# A nanobody at the surface of a DUF736 protein

The target was a DUF736 domain-containing protein from Maricaulaceae.

Target sequence: MSKIGNLKPTGPGDFWSDLRGDIRTLSFKANIRIAAISDPSANPDAPTHRVYVRDAEGEMMELGGAWKRDINRGPNAGDQFLSVTLDDPSFPHPLNFAVFKDGDVASATWRRRQEQSA

Starting nanobody, numbered sequentially along the chain: EVQLQESGGGLVQAGGSLRLSCAASGSPISDYHMGWYRQAPGKQREVVAVILPAGSTRYVDSVKGRFTISRDNAKNTVYLQMNSLKPEDTAVYYCNVIDLITNAVEEWGKGTLVTVSS

Here is the predicted structure of the unmutated complex.
């Protein structure tokens, strides 16, 4: 409902450059990596990050994208978050969630969303 | 589902201090983004402070350096320590679970009145 996972920054770069951790829903549990695209498009419809999930053989496979967005109001105005979408032929629907910075860690918060990147 | 009850309001002289409490039941508050709102007479409710699951905090500019949000997970309680109080801080204070993107609130407490006299 509120939180489905925890992520930490890894490697060089800023907080948003490479995030790794675990997510869990009722039917899906995975190690994920969210990695910034080195030269992202200026188009707001294009993802800013690629999202990888560990497969059954232990390899990371690309399963989605993320979009770095701004928070526009309230005490968190000016902060950023990632809007994340994962999809796979085995999913009945895409998995959508948001990733928020929380000090030195990040939290994944689930929300239902049908939209693709605009 | 979280049930919330605010307490600790009262009358205090300008420059004084007051500590508000928000007791929660039903779910662990450490799994949520928790916030304090206030509503002054004739004004809309505003978020004044937020605490995230890993403990990072955010404040509106008008209370920075004077107010401190904290929590005690063992008591399932969120606090707002209010120091250097001003007449402008007079309001009914509410605690809530918050959506950081929309500032939406899942459930309101009853609120607790804080009156700061000059």
């Amino acid at each position: 409902m509120s939180k489905i996972g925890n992520l930490k920054p890894t490697g060089p770069g800023d907080f948003w450059s490479d995030l790794r951790g675990d997510i869990r829903t009722l039917s899906f549990k995975a190690n994920i990596r969210i990695a910034a695209i080195s030269d992202p498009s200026a188009n707001p419809d294009a993802p800013t990050h690629r999202v990888y999930v560990r497969d059954a053989e232990g390899e990371m496979m690309e399963l989605g994208g993320a979009w770095k967005r701004d928070i526009n109001r309230g005490p968190n105005a000016g902060d950023q978050f990632l809007s994340v979408t994962l999809d796979d032929p085995s999913f009945p629907h895409p998995l959508n969630f948001a990733v928020f910075k929380d000090g030195d860690v990040a939290s994944a918060t689930w929300r239902r969303r049908q939209e693709q990147s605009a | 589902e979280v049930q919330l009850q605010e307490s600790g309001g009262g009358l205090v002289q300008a420059g004084g201090s007051l500590r508000l409490s928000c007791a929660a039941s039903g779910s662990p508050i450490s799994d949520y983004h928790m916030g304090w709102y206030r509503q002054a007479p004739g004004k809309q409710r505003e978020v004044v402070a937020v605490i995230l699951p890993a403990g990072s905090t955010r404040y509106v500019d008008s209370v920075k350096g004077r107010f401190t949000i904290s929590r005690d997970n063992a008591k399932n309680t969120v606090y707002l320590q209010m120091n250097s109080l001003k007449p402008e801080d007079t309001a009914v204070y509410y605690c809530n679970v918050i959506d950081l993107i929309t500032n939406a609130v899942e459930e309101w407490g009853k609120g607790t009145l804080v009156t700061v006299s000059s």

All structures and binding changes reflect a computer model's assessment of each variant's interface, and none was measured.

## The CDR loops around target Phe100 and Asp102

The first trial made Arg58Met, Leu100Tyr and Asn103Gln in the starting nanobody, the initial template. Arg58 had touched target Pro75 and Asn76 and formed a salt bridge with Asp79, Leu100 had rested on target Phe100, and Asn103 had hydrogen-bonded to the backbone of target Arg73. Against the template, the variant ranked lower for predicted binding. No reliable pose emerged, although the lost charge pair was one plausible cost.

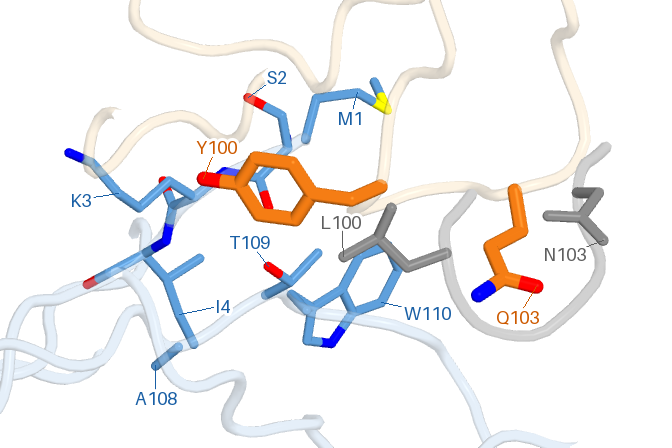
Leu100Tyr and Asn103Gln are overlaid on the template's pose, with old side chains gray, new ones orange and target residues, including Lys3 and Thr109, blue. Here and below, any dashes link polar atoms that lie close in one sampled model; only those that persist from model to model count as bonds in the text.

Tyr32Trp and Leu100Phe replaced residues lying against target Ser2 and Phe100, respectively. Here the mutations lowered predicted binding. The binder could not be placed with confidence, so crowding by the larger side chains remained a guess.

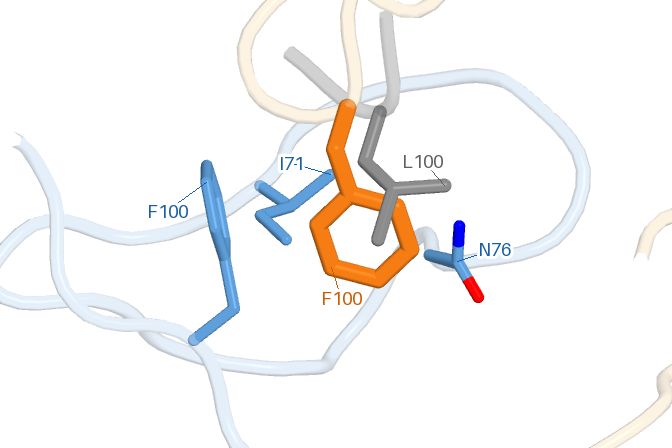
Leu100Phe is shown with target Ile71, Asn76 and Phe100.

Next came Pro53Lys, Ser56Asn and Tyr59Met. Pro53 had grazed target Lys3 and Asp102, and Tyr59 target Pro75, while Ser56 had hydrogen-bonded to target Asp102 through both backbone and side chain. The set appeared detrimental to modelled binding. Its pose was uncertain, but asparagine may have substituted poorly for serine's compact hydroxyl.

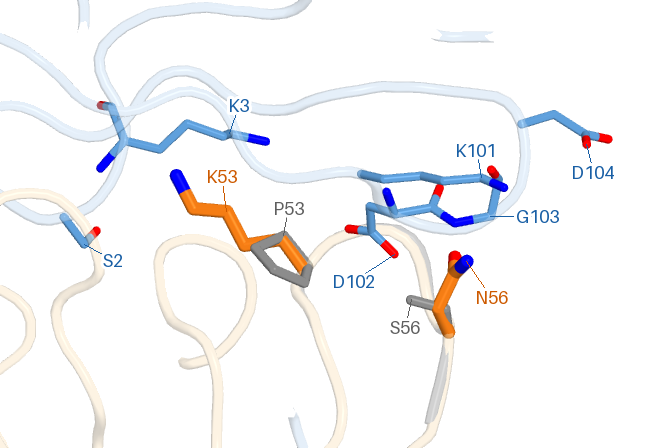
Ser56Asn and Pro53Lys are overlaid on the template's pose with target Lys3 and Asp102.

Val50Leu and Leu52Ile altered the side chains against target Pro75 and Asp102, respectively. With the binder carrying both, its affinity was predicted to fall. No dependable structure explained why such conservative mutations fared worse.

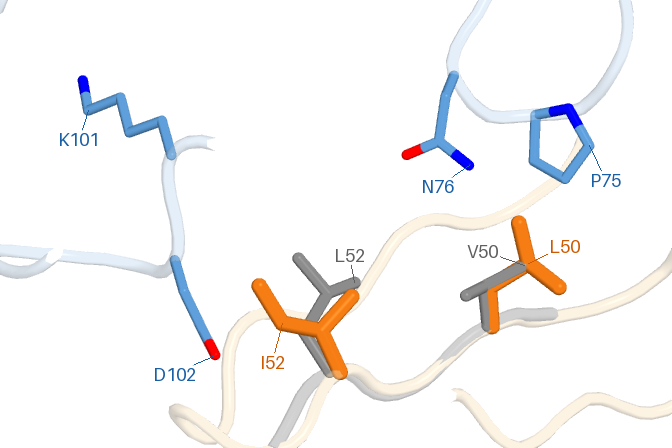
Val50Leu and Leu52Ile are overlaid on the template's pose with target Pro75 and Asp102.

Asp31Ser, His33Leu and Thr102Glu followed. His33 had leaned on target Phe100, whereas Asp31 had only brushed target Ser2 and Lys3, and Thr102 target Arg73. Introducing them brought a decline in computed binding. The geometry was unresolved, though removing a ring beside target Phe100 may have contributed.

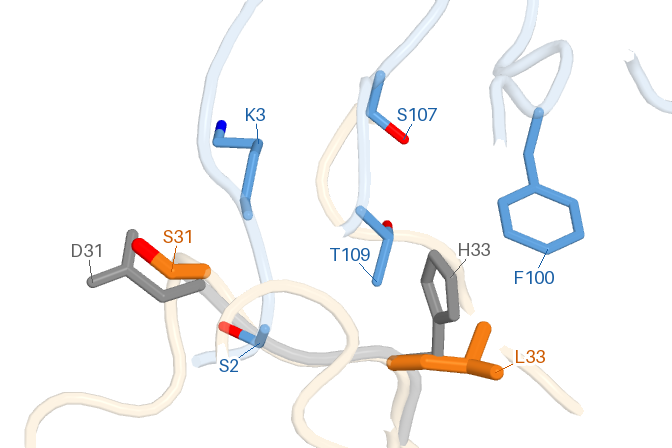
Asp31Ser and His33Leu are overlaid on the template's pose with target Lys3 and Phe100.

Ser56Lys and Leu100Phe changed the serine bonded to target Asp102 and the leucine against target Phe100. Given these mutations, the variant was expected to fall short of the template. Although lysine can pair with aspartate and aromatic rings can stack, no credible pose supported either interaction.

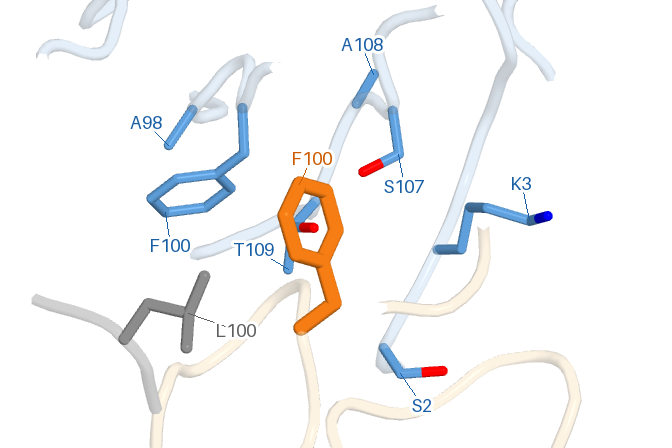
Leu100Phe is overlaid on the template's pose with target Ala98, Phe100 and Thr109.

His33Thr and Asn103Gln shortened the residue against target Phe100 and lengthened the amide bonded to target Arg73. Compared with the template, this variant ranked lower for predicted binding. Its contacts could not be trusted, and either mutation might have been responsible.

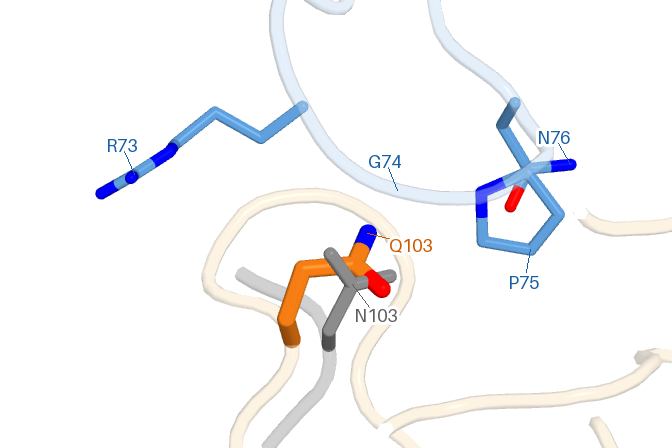
Asn103Gln is shown with the target loop from Arg73 to Asn76.

Arg58Asn and Ile101Tyr replaced the salt-bridge partner of target Asp79 and the isoleucine against target Phe81 and Phe100. Here the pair reduced modelled binding. Without a settled pose, lost charge and added bulk were both possible causes.

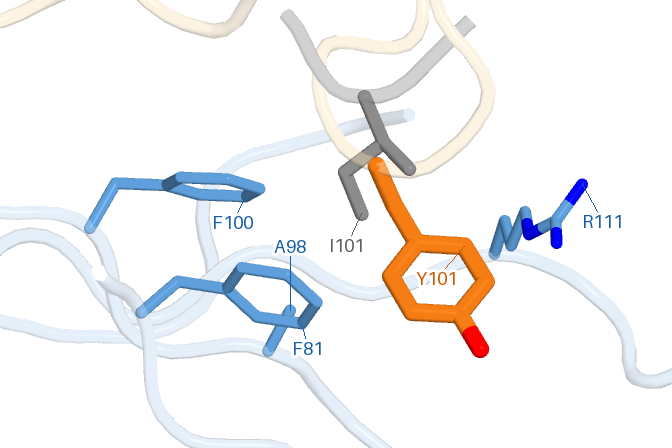
Ile101Tyr is shown with target Phe81, Phe100 and Arg111.

## CDR1 and the target's N-terminal strand

Asp31Asn and Asn103Val changed the aspartate that skimmed target Ser2 and Lys3 and the asparagine bonded to target Arg73. The pair appeared highly beneficial to predicted binding, and the variant became the template. Asn31 formed a backbone-to-backbone hydrogen bond with target Lys3, Val103 lay against target Arg73, and binder Tyr32 gained contact with target Met1. Valine may have suited the arginine's nonpolar stem, but neither mutation was tested alone.

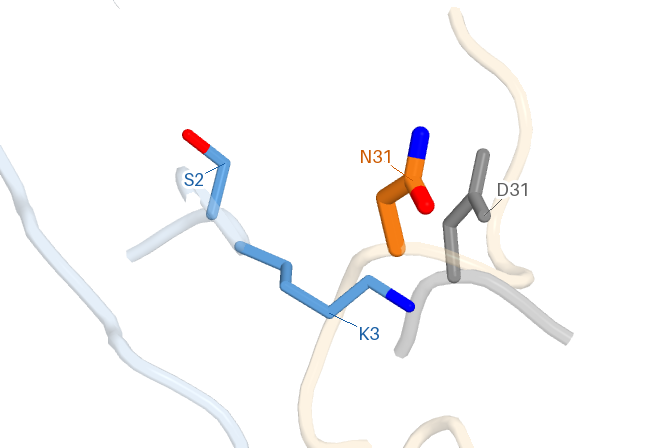
Asp31Asn is shown with target Ser2 and Lys3.

The reversion Asn31Asp came with Tyr32Phe and His33Phe. Asn31 had bonded to target Lys3, Tyr32 had touched target Met1 and Ser2, and His33 target Phe100 and Thr109. With the binder carrying all three, its affinity was predicted to rise, and it became the template. Asp31 kept the backbone bond, which therefore did not require asparagine. Phe32 retained only target Ser2, while Phe33 kept histidine's partners and added target Ser107. The more hydrophobic ring perhaps covered these strands better, though its contribution was not isolated.

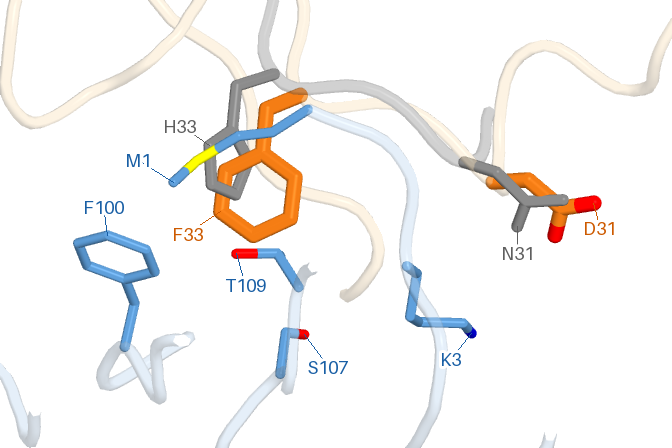
His33Phe and Asn31Asp are shown with target Lys3, Phe100, Ser107 and Thr109.

## CDR2, CDR3 and their neighbours across the target's strands

Leu100Ile and Val105Thr altered a leucine now touching target Asn76 and Phe100 and a valine with no steady partner. Introducing them brought a steep decline in predicted binding. No trustworthy pose remained, but branching nearer the backbone at binder position 100 may have disturbed packing.

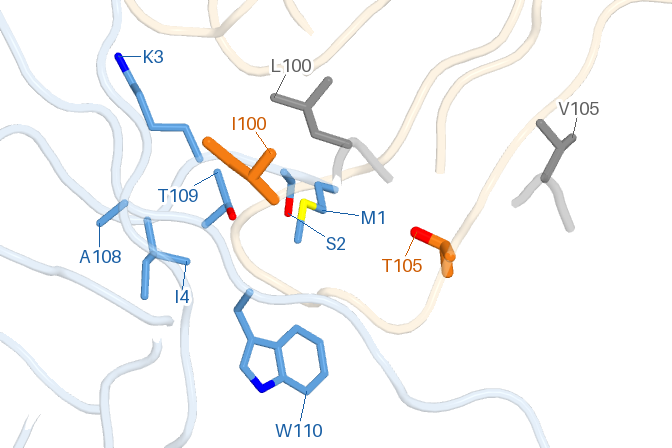
Leu100Ile and Val105Thr are overlaid on the template's pose with target Met1, Lys3 and Thr109.

Leu52Lys, Ala54Tyr and Glu106His came next. Leu52 and Ala54 had both touched target Asp102, with Ala54 adding a backbone hydrogen bond, while Glu106 had no lasting contact. Given these mutations, the variant was expected to fall far short of the template. Lys52 met target Phe100 and bonded to the backbone of target Lys101. Tyr54 spread over target Lys3, Phe100, Ser107 and Thr109, hydrogen-bonding to the first and last. These contacts apparently failed to compensate for both positions leaving target Asp102 and binder Leu100 leaving target Asn76.

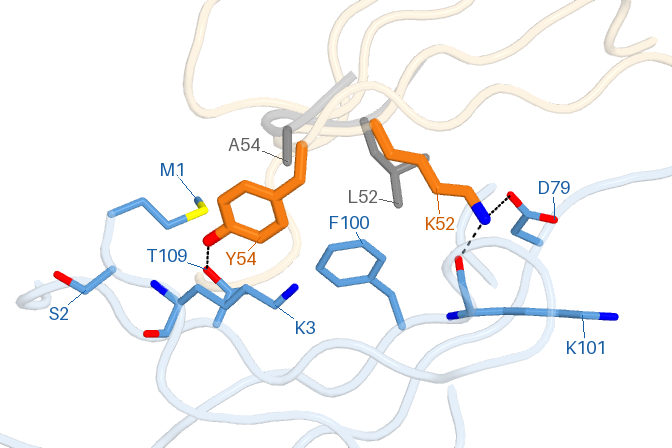
Ala54Tyr and Leu52Lys are shown with target Lys3, Phe100, Lys101 and Thr109, the template overlaid on the new pose.

Ala54Arg and Val97Pro replaced the alanine on target Asp102 and a valine against target Met1. Benchmarked against the template, the variant ranked far lower for predicted binding. Arg54 kept alanine's contacts and reached target Val105, binder Asp31 settled against target Lys3, and binder Ser56 bonded to the backbone of target Gly103. However, Pro97 had no steady partner, and binder Gly55 lost its backbone bond to target Asp102. Proline may have distorted the base of CDR3, or arginine may have shifted the CDR2 turn.

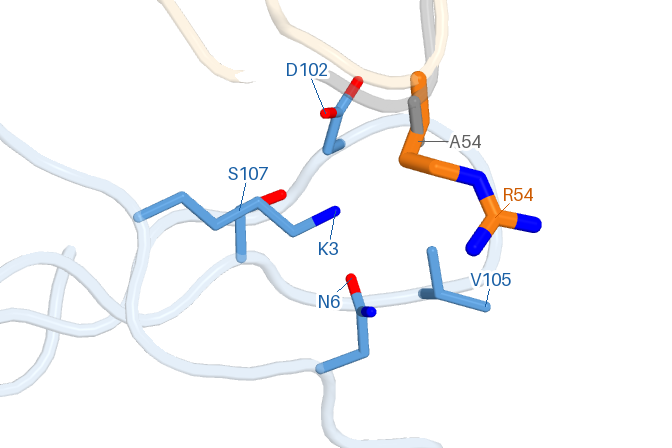
Ala54Arg is shown with target Asp102 and Val105.

Phe32Tyr, Leu52Phe and Val103Gly changed the residues against target Ser2, Asp102 and Arg73, respectively. Here the mutations lowered computed binding. Tyr32 and binder Ile101 picked up target Met1, Phe52 added target Asn76, and binder Ser56 bonded to the backbone of target Gly103. Yet Gly103 of the binder scarcely reached the target's Arg73 loop, Gly55 lost its bond to target Asp102, and Val97 left target Met1. The losses presumably outweighed the gains.

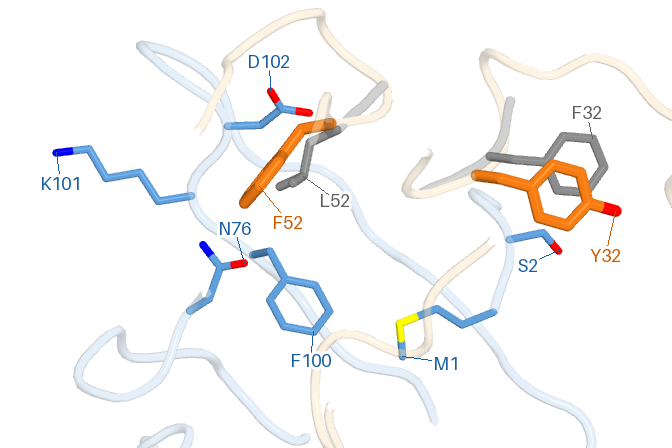
Leu52Phe and Phe32Tyr are shown with target Met1, Ser2, Asn76 and Asp102.

Val50Ile and Pro53Met replaced the valine on target Pro75 and the proline now against target Lys3 and Ser107. The pair appeared strongly detrimental to predicted binding. Ile50 kept its partner, Met53 touched target Ser2, Lys3 and Thr109 and made a backbone bond to target Asp102, and binder Ser56 again bonded to target Gly103. Binder Gly55, Val97 and Leu100 lost target Asp102, Met1 and Asn76, respectively, suggesting that the nanobody had shifted, perhaps for want of proline's rigidity.

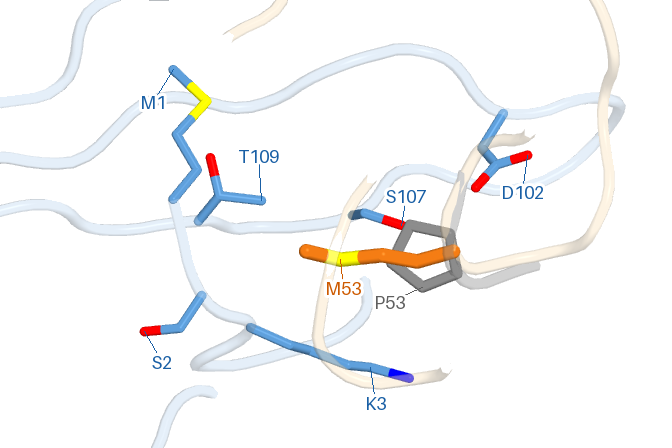
Pro53Met is shown with target Ser2, Lys3, Asp102 and Thr109.

Leu52Ile and Asp99Ile altered the leucine on target Asp102 and an aspartate that had touched target Met1 and formed a salt bridge with target Arg111. With the binder carrying both, its affinity was predicted to fall sharply. The pose was indeterminate. Losing the salt bridge was a plausible cause, although Leu52Ile had also featured in an earlier decline.

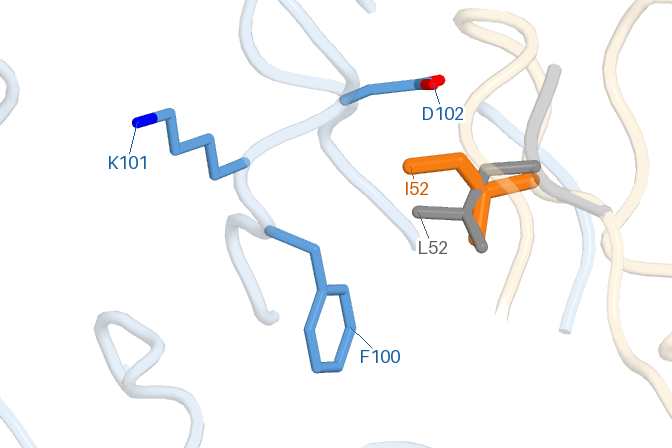
Leu52Ile is overlaid on the template's pose with target Phe100, Lys101 and Asp102.

Val50Leu, Ser56Lys and Ile101Phe enlarged the residues meeting target Pro75, Asp102 and the Phe81–Phe100 pair, respectively. Introducing them brought a large decline in modelled binding. No convincing complex emerged, though these sites may have had little room to spare.

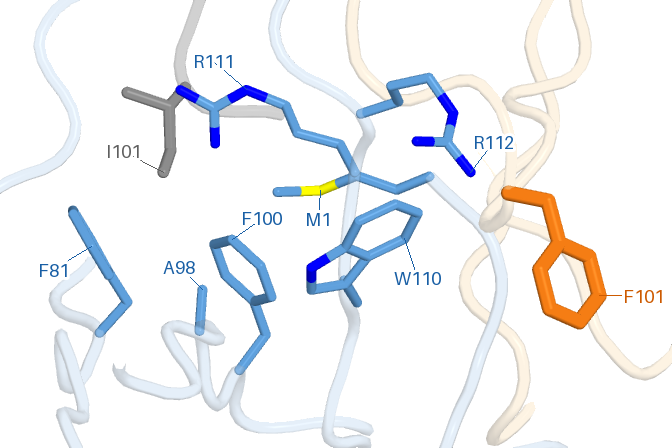
Ile101Phe is overlaid on the template's pose with target Phe81 and Phe100.

Asp31Tyr, Phe33Leu and Val97Arg changed the backbone partner of target Lys3, the ring over target Phe100, Ser107 and Thr109, and the valine on target Met1. Given these mutations, the variant was expected to bind far less well than the template. Its contacts were unresolved, but the result echoed earlier declines when binder position 33 lost its ring.

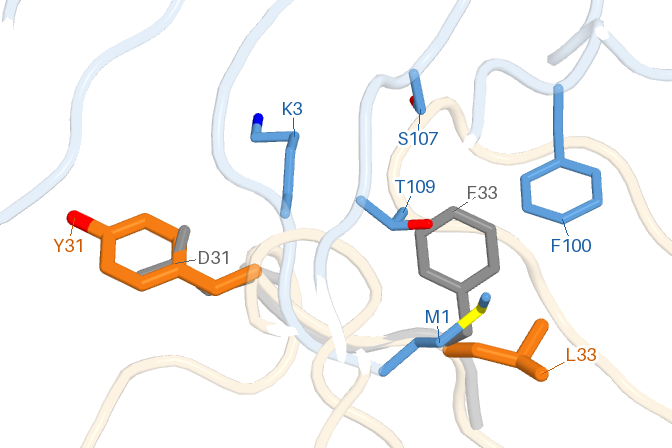
Phe33Leu and Asp31Tyr are overlaid on the template's pose with target Lys3, Phe100 and Thr109.

## The whole interface

The best design came from the tenth trial and differed from the start by Tyr32Phe, His33Phe and Asn103Val. Its predicted binding was far better than the starting nanobody's, and its interface was modelled with moderate confidence.

Final sequence: EVQLQESGGGLVQAGGSLRLSCAASGSPISDFFMGWYRQAPGKQREVVAVILPAGSTRYVDSVKGRFTISRDNAKNTVYLQMNSLKPEDTAVYYCNVIDLITVAVEEWGKGTLVTVSS

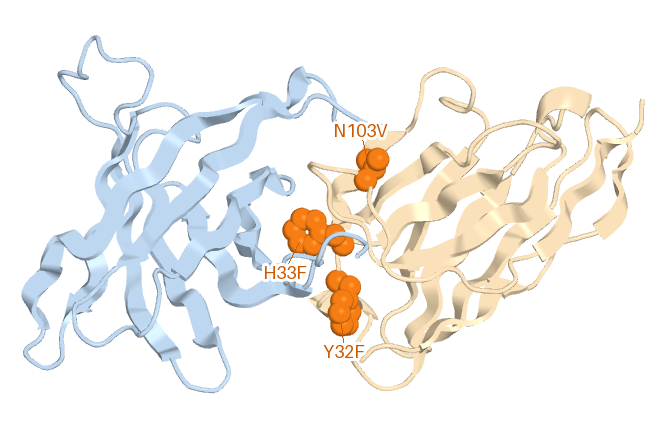
The final complex is shown with the target pale blue, the binder pale orange and the side chains that differ from the start as orange spheres.

Because mutations always came in groups, preferences at single positions remained inferences. The predictions favored hydrophobic cover for target Phe100: an aromatic ring at binder position 33, with aliphatic Leu100 and Ile101. They also favored the design with binder Val103 against target Arg73, Phe32 against target Ser2, and a backbone bond from position 31, whether aspartate or asparagine, to target Lys3.

Around target Asp102, they favored binder Leu52 and a compact turn of Pro53, Ala54, Gly55 and Ser56, whose backbone and serine hydroxyl supplied hydrogen bonds. Binder Val47, Val50 and Val60 met target Pro75, and binder Val97 met target Met1, while binder Arg58 and Asp99 paired with target Asp79 and Arg111.

The predictions disfavored combinations that enlarged the CDR2 turn, removed either salt bridge, took the ring from binder position 33 or placed one at binder position 100 or 101. Additional contacts brought no predicted benefit when established ones were given up in exchange.